Sequence edits in a minibinder against an N-acetyltransferase family protein

The target was an N-acetyltransferase family protein, or possibly one domain of it. Its site comprised an exposed strand edge, an adjoining sheet surface rich in aliphatic and aromatic side chains, and the surrounding loops and helices.

Target sequence: MTQGSVFIAENNGVVVGFANGGRERSGKYKSFDGELYSIYLLDEYQGMGFGKQLFMAVVEELKRLQFNSFLVLVLKDNQARSFYESMGARHVDSIEVDIAGKKLTELVYGWEHINGHI

Starting binder, 65 residues: MRIRELTGEEIVALAKEIYSGNYDDRKVPLQSRPSRETRLAVAIDILRQAYPDSTDDELEAKLLN

Structure prediction before any mutation:
Amino acid sequence: MTQGSVFIAENNGVVVGFANGGRERSGKYKSFDGELYSIYLLDEYQGMGFGKQLFMAVVEELKRLQFNSFLVLVLKDNQARSFYESMGARHVDSIEVDIAGKKLTELVYGWEHINGHI
Amino acid sequence: MRIRELTGEEIVALAKEIYSGNYDDRKVPLQSRPSRETRLAVAIDILRQAYPDSTDDELEAKLLN
């Protein structure tokens, strides 16, 4: 029995970040089996490789679930876009969302092949 | 520093911390949604990994208790 997993980054026993992922939730993207749901890292720990380590933990979990592709949703203005691009993501789609009465553009980035090459 | 997988009890504790608003604004969200609504959505997503068959209402109740 396999459960989805949540991963944390710890520094000296303190949680400094977390990430999770699983099956793609919308059903709209047939080319993508999985999804990175969340990845967070405290500002002072960015640029030190911790984000990549959290990301790779989720990728390994997606591989264990036998997924070979996944996507992530990110707001257009979120700085994380450059992180996903540096990890090899392709822009797949753009959608408009309404969050608290504000119209925002959400980008879909994807990885079509996660055969250990990410 | 290390990366590790959480247990079911730890997942619930993390979800509650995310939802409670104890997060510092210094965190850089890699989420599609801003601030308060993002915390609820992330907490629910995290809880669903421990309780995949629960309804959204049941998951939200866990955050309030």

No experimental measurements were used, and all structures and binding effects are computational predictions. Each mutant was made from, and compared with, the best design so far, called the working design.

Glu5Lys/Arg26Met probably improved binding. Lys5 kept the glutamate's contacts with target Ser5 and Phe7 and added a salt bridge to target Glu61, although it lay near the target's positive Arg64. Met26 exchanged a salt bridge with target Glu44 for packing against target Val16, Gly17, Phe18, Tyr40, Leu41 and Leu42, a largely nonpolar patch suited to a flexible hydrophobic side chain. Either edit could explain the gain, and both entered the working design.

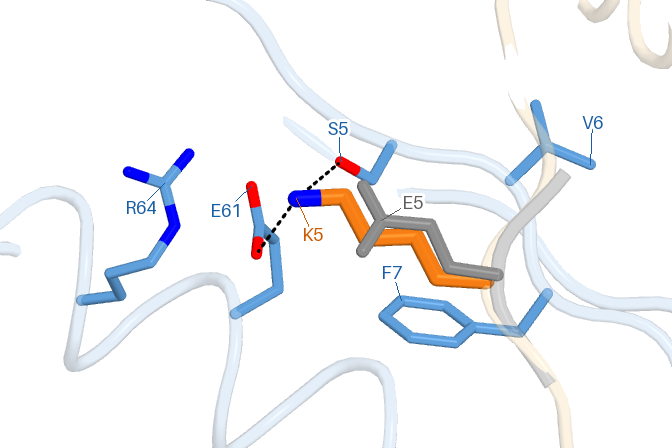
Glu5Lys beside target Ser5, Phe7, Glu61 and Arg64, with the old side chain gray, the new one orange and target residues blue. These views use one predicted model apiece and draw its polar contacts as dashes; the discussion ignores those that don't recur across predictions.

The predicted binding outcome for Leu6Tyr/Leu14Tyr was a large loss. Binder Leu6 had paired its backbone with target Val6 and lain against target Val6 and Ile8, while binder Leu14 rested on target Phe18. The mutant could not be placed reliably and was discarded. Larger, more polar rings may have fitted this surface poorly.

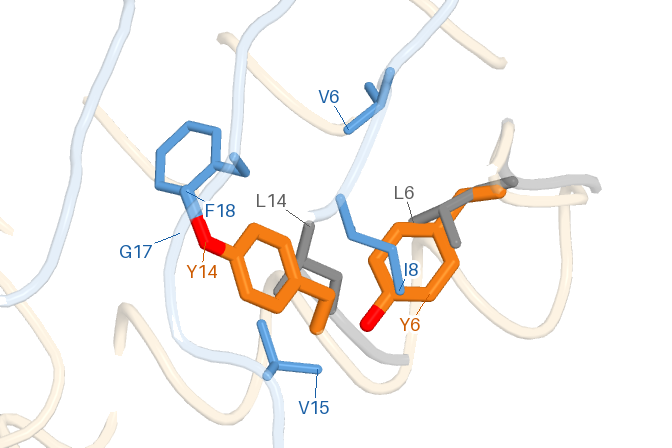
Leu6Tyr and Leu14Tyr with target Val6, Ile8 and Phe18.

Applied to the working design, Leu6Met was predicted to disfavor binding. Methionine retained the backbone bond to target Val6 and the packing with target Val6 and Ile8, so the local contacts did not explain the loss. Elsewhere, a hydrogen bond from the backbone of binder Leu30 to target Asn78 disappeared. Leucine was kept.

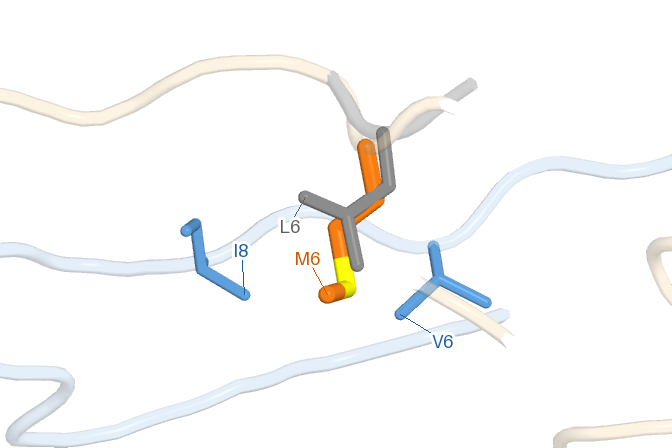
Leu6Met with target Val6 and Ile8.

With Leu6Phe/Val42Lys, the binder's engagement with the target was expected to be severely impaired. No dependable model of the complex emerged, and the mutant was dropped. Binder Val42 had touched target Phe18 and Tyr40, where burying a charge could be costly, and a ring at binder position 6 may have crowded target Val6 and Ile8.

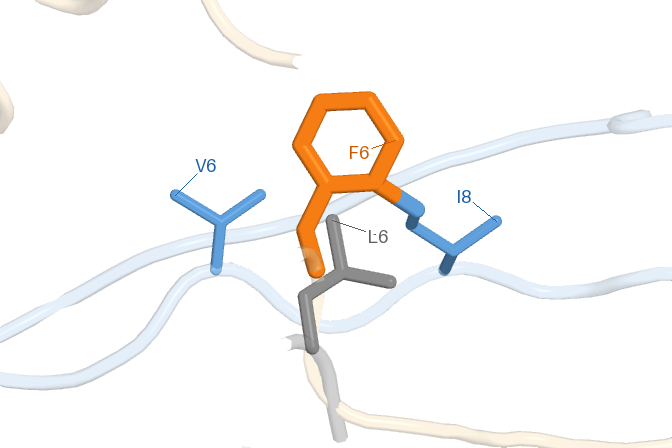
Leu6Phe with target Val6 and Ile8.

Arg4Gln/Pro29Ala probably made little difference to binding. Gln4 kept the backbone bond to target Ile8 but lost the packing there and the salt bridge to target Glu10, suggesting that this charge pair was dispensable. Ala29 only grazed the target, including the Gln46 on which proline had rested. Neither edit was adopted.

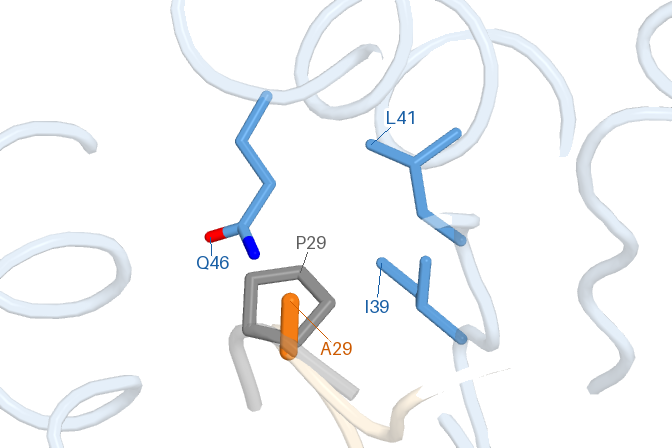
Pro29Ala with target Ile39, Leu41 and Gln46.

For Tyr23Phe, the computed binding outcome against the working design was a wash. Both rings lay against target Val15, so the hydroxyl appeared to contribute little. Tyrosine stayed.

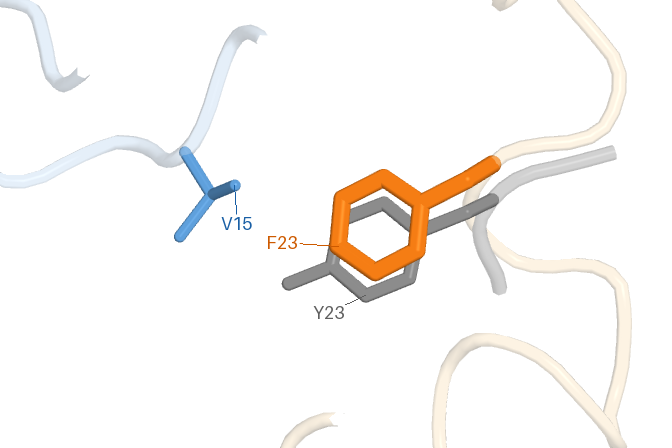
Tyr23Phe with target Val15.

Applied to the working design, Leu30Gly favored binding in the prediction. Leucine had contacted target Ile39 and bonded through its backbone to target Asn78, whereas glycine merely brushed the surface. Its neighbors gained packing, binder Val28 with target Ala80 and binder Pro29 with target Phe83, and binder Gln49 traded a hydrogen bond with target Ser5 for one with target Asn20. Glycine's small size and flexibility may have let the loop settle differently. The edit was carried forward.

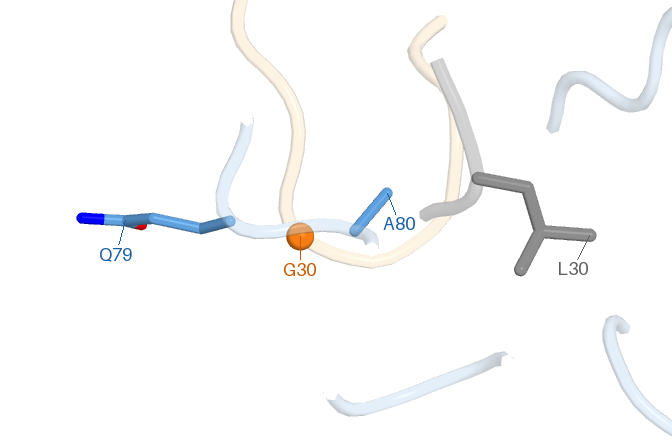
Leu30Gly near target Gln79 and Ala80, with the old binder laid onto the new pose.

Once the binder took on Pro34Ile, its modelled engagement was greatly impaired. Proline had made no consistent target contact, whereas isoleucine reached target Phe18 and Tyr40. The added packing did not account for the result, but the loss of proline's rigidity, or of the bond between binder Gln49 and target Asn20, may have contributed. The edit was rejected.

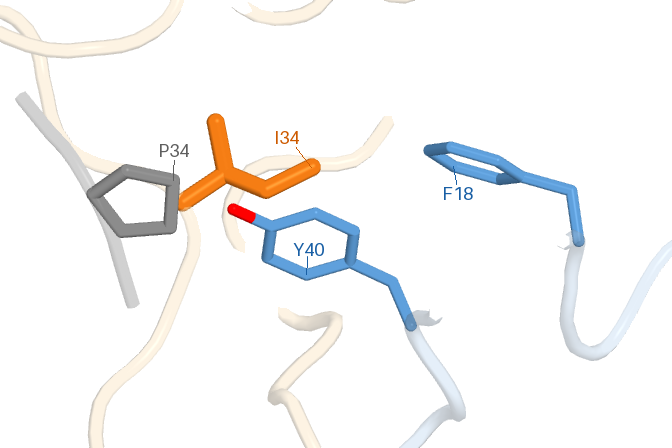
Pro34Ile with target Phe18 and Tyr40.

Ile18Val/Asp25Lys/Pro34Leu probably impaired binding substantially. Val18 still met target Phe18, Lys25 stayed as peripheral to target Leu42 and Asp43 as aspartate had been, and Leu34 gained contact with target Tyr40. Binder Ile46 lost its packing with target Val6. These modest shifts did not explain so large a loss or single out an edit, and none was kept.

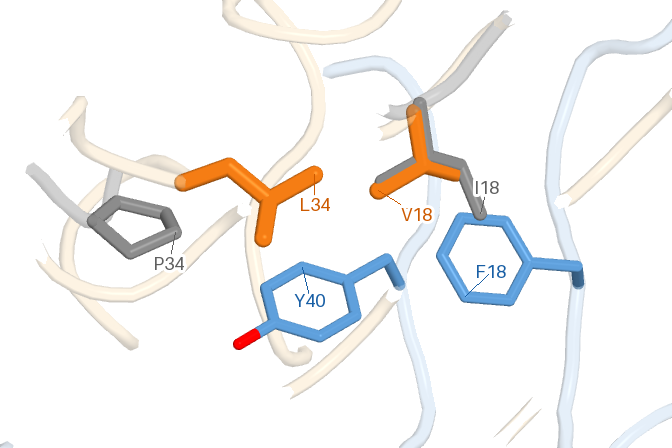
Ile18Val and Pro34Leu with target Phe18 and Tyr40.

The predicted binding outcome for Tyr23Arg/Val28Gly/Pro29Leu was a gain. Arg23 replaced ring packing against target Val15 with a hydrogen bond to its backbone, and Gly28 gave up valine's packing with target Tyr40 and Ala80. Leu29 kept proline's contacts with target Ile39 and Phe83, while its backbone formed new hydrogen bonds to target Asn78 and the main chain of target Ile39. Unlike proline, leucine has a backbone NH to donate, which may have helped, although no edit was tested alone. All three joined the working design.

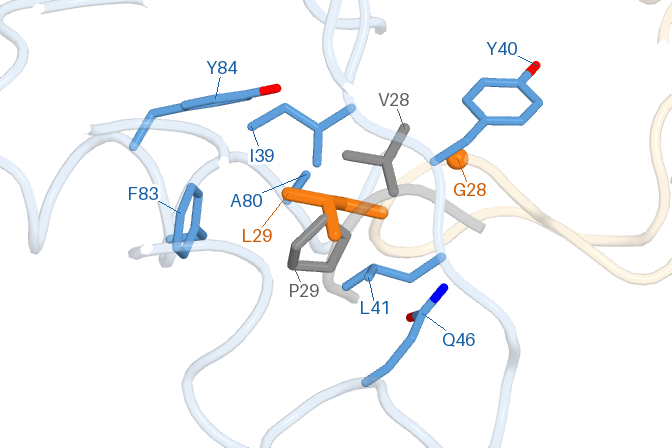
Val28Gly and Pro29Leu with target Ile39, Tyr40, Ala80 and Phe83.

Introduced into the working design, Arg2Glu/Ser32Pro was computed to disfavor binding strongly. Glu2 preserved the backbone pairing with target Glu10, and Pro32, like serine, had no lasting target contact. Binder Asp45 and Gln49 both lost hydrogen bonds to target Asn20. That loss, or placing an acid near target Glu10, could have been responsible, but the cause remained uncertain. The mutant was set aside.

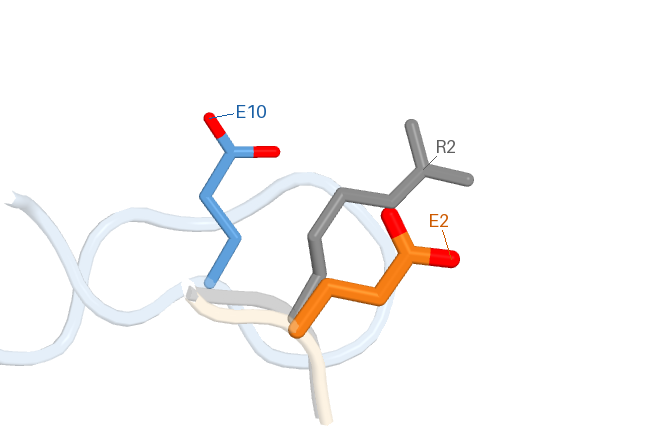
Arg2Glu with target Glu10.

With Asp45Ser/Gln49Asn, engagement with the target was predicted to be enhanced. Ser45 replaced the salt bridge to target Arg25 with hydrogen bonds to target Arg25 and Asn20. Asn49 kept glutamine's bonds to target Asn20 and Gly21 and added one to the backbone of target Gln3. Shorter polar side chains may have fitted more closely between the binder's second helix and this polar patch. Both were retained.

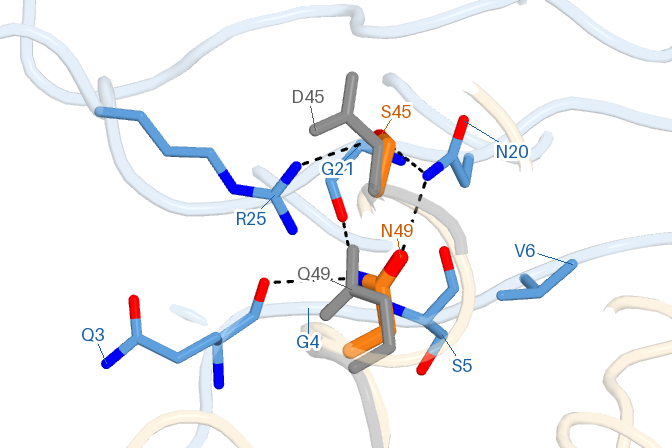
Asp45Ser and Gln49Asn with target Gln3, Asn20, Gly21 and Arg25.

Lys5Leu/Leu6Phe/Ile46Leu was predicted to impair binding markedly. Leu5 forfeited the hydrogen bond to target Ser5 and the salt bridge to target Glu61. Phe6 kept leucine's contacts, and Leu46 reached target Val6 and Asn20 as well as Phe18. The lost polar contacts may have mattered, but every other mutant replacing binder Leu6 had also fared worse. The working design was unchanged.

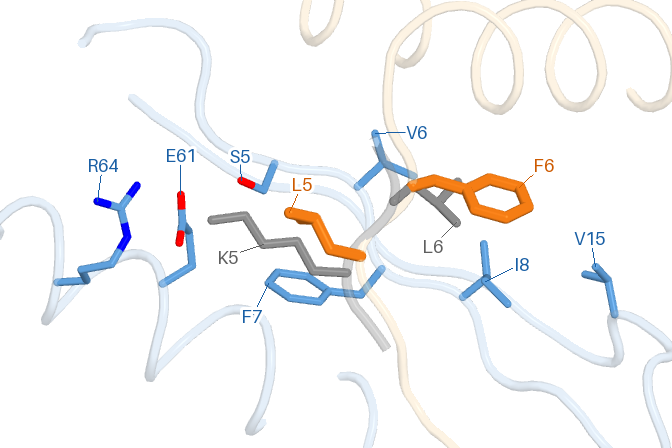
Lys5Leu and Leu6Phe with target Ser5, Val6, Phe7, Ile8 and Glu61.

For Arg23Tyr/Ser32Pro/Arg33Pro/Pro34Leu, the computed binding outcome was a gain. The restored Tyr23 lay against target Val15 again. Pro32, where serine had been unengaged, nestled against target Leu75 and Ile99 and bonded through its backbone to target Tyr40, which Leu34 also contacted. Binder position 33 remained without a steady partner. Nearby, the backbone of binder Gly30 paired with target Leu75, and that of binder Leu29 switched from target Asn78 to Tyr84. Ser32Pro and Pro34Leu had each appeared in a much poorer mutant, suggesting that their effect depended on the surrounding sequence, perhaps through loop shape. All four edits were carried forward.

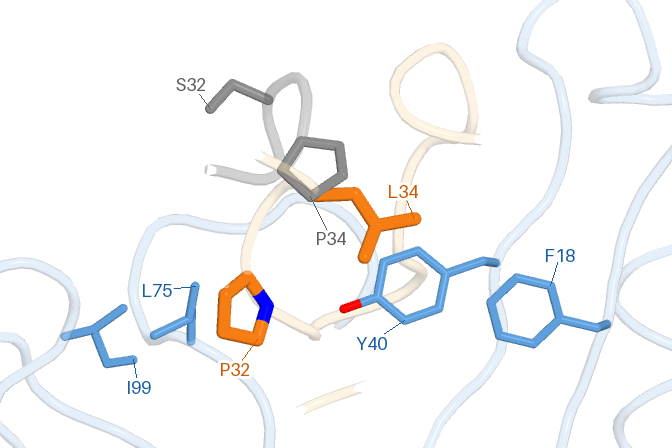
Ser32Pro and Pro34Leu near target Phe18, Tyr40, Leu75 and Ile99, with the old binder laid onto the new pose.

Applied to the working design, Arg4Trp/Tyr23Trp/Pro32Trp disfavored modelled binding. Trp4 lay against target Glu10 instead of forming a salt bridge, Trp23 stayed on target Val15, and Trp32 kept proline's contacts while adding a hydrogen bond to target Glu106. Binder Lys5 lost its bond to target Ser5. The contacts offered no clear explanation, and the tryptophans were not adopted.

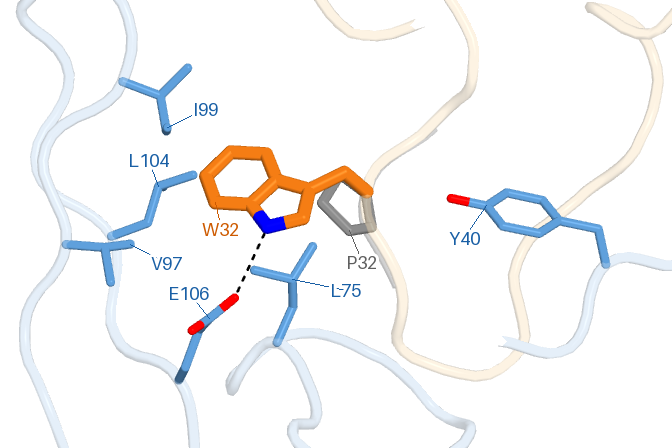
Pro32Trp with target Tyr40, Leu75, Ile99 and Glu106.

When the binder took on Gly28Phe, its engagement was expected to be roughly preserved. Where glycine had made only glancing contact, the ring packed against target Ile39, Gly51 and Phe83. Binder Leu29, however, lost both its backbone bond and its packing with target Ile39, so the changes may have cancelled. Glycine was kept.

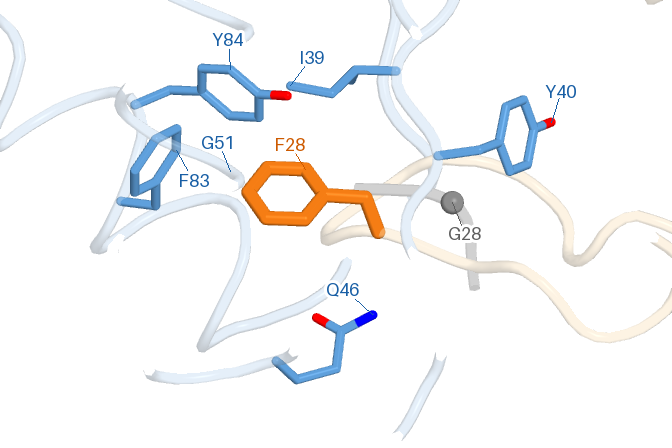
Gly28Phe with target Ile39, Gly51 and Phe83.

The best design overall carried Glu5Lys/Arg26Met/Val28Gly/Pro29Leu/Leu30Gly/Ser32Pro/Arg33Pro/Pro34Leu/Asp45Ser/Gln49Asn. It was predicted to bind far better than the starting binder, and its interface was modelled with confidence.

Final sequence: MRIRKLTGEEIVALAKEIYSGNYDDMKGLGQPPLSRETRLAVAISILRNAYPDSTDDELEAKLLN

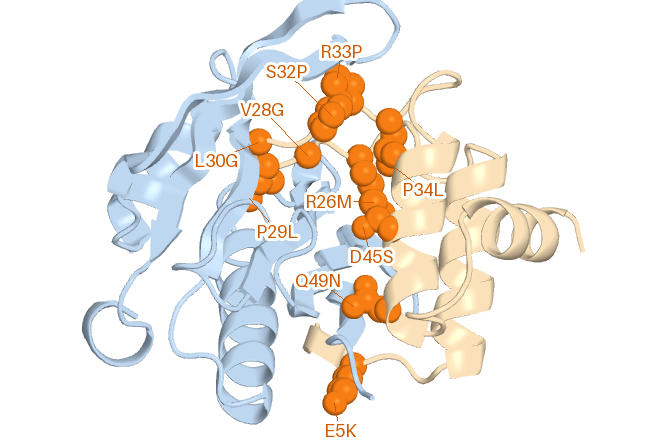
The whole final complex, with the target pale blue, the binder pale orange and side chains that differ from the start as orange spheres.

Taken together, the predictions favored a binder whose residues 2, 4 and 6 paired through the backbone with target Glu10, Ile8 and Val6. Along this segment, the best design had a hydrophobic Ile3 against target Phe7 and Leu54, a Lys5 within reach of target Glu61, and leucine at position 6. Aliphatic side chains at binder positions 14, 18, 42 and 46 covered target Phe18, and binder Met26 occupied the neighboring nonpolar patch. Short, neutral hydrogen-bonding residues at binder positions 45 and 49 were favored as a pair opposite target Asn20 and Arg25.

In the binder's long loop, the predictions favored glycine at position 30, along with combinations that set Leu29 against target Ile39 and Phe83 and a Pro32, Pro33, Leu34 segment across target Tyr40, Leu75 and Ile99. Binder positions 4, 23 and 28 tolerated some variation. The predictions argued against replacing binder Leu6 or introducing Pro34Ile alone and, less specifically, against the combinations containing Tyr14, Lys42, Glu2, Val18 with Lys25, or several tryptophans. Added side-chain packing was not in itself a reliable route to better predicted binding.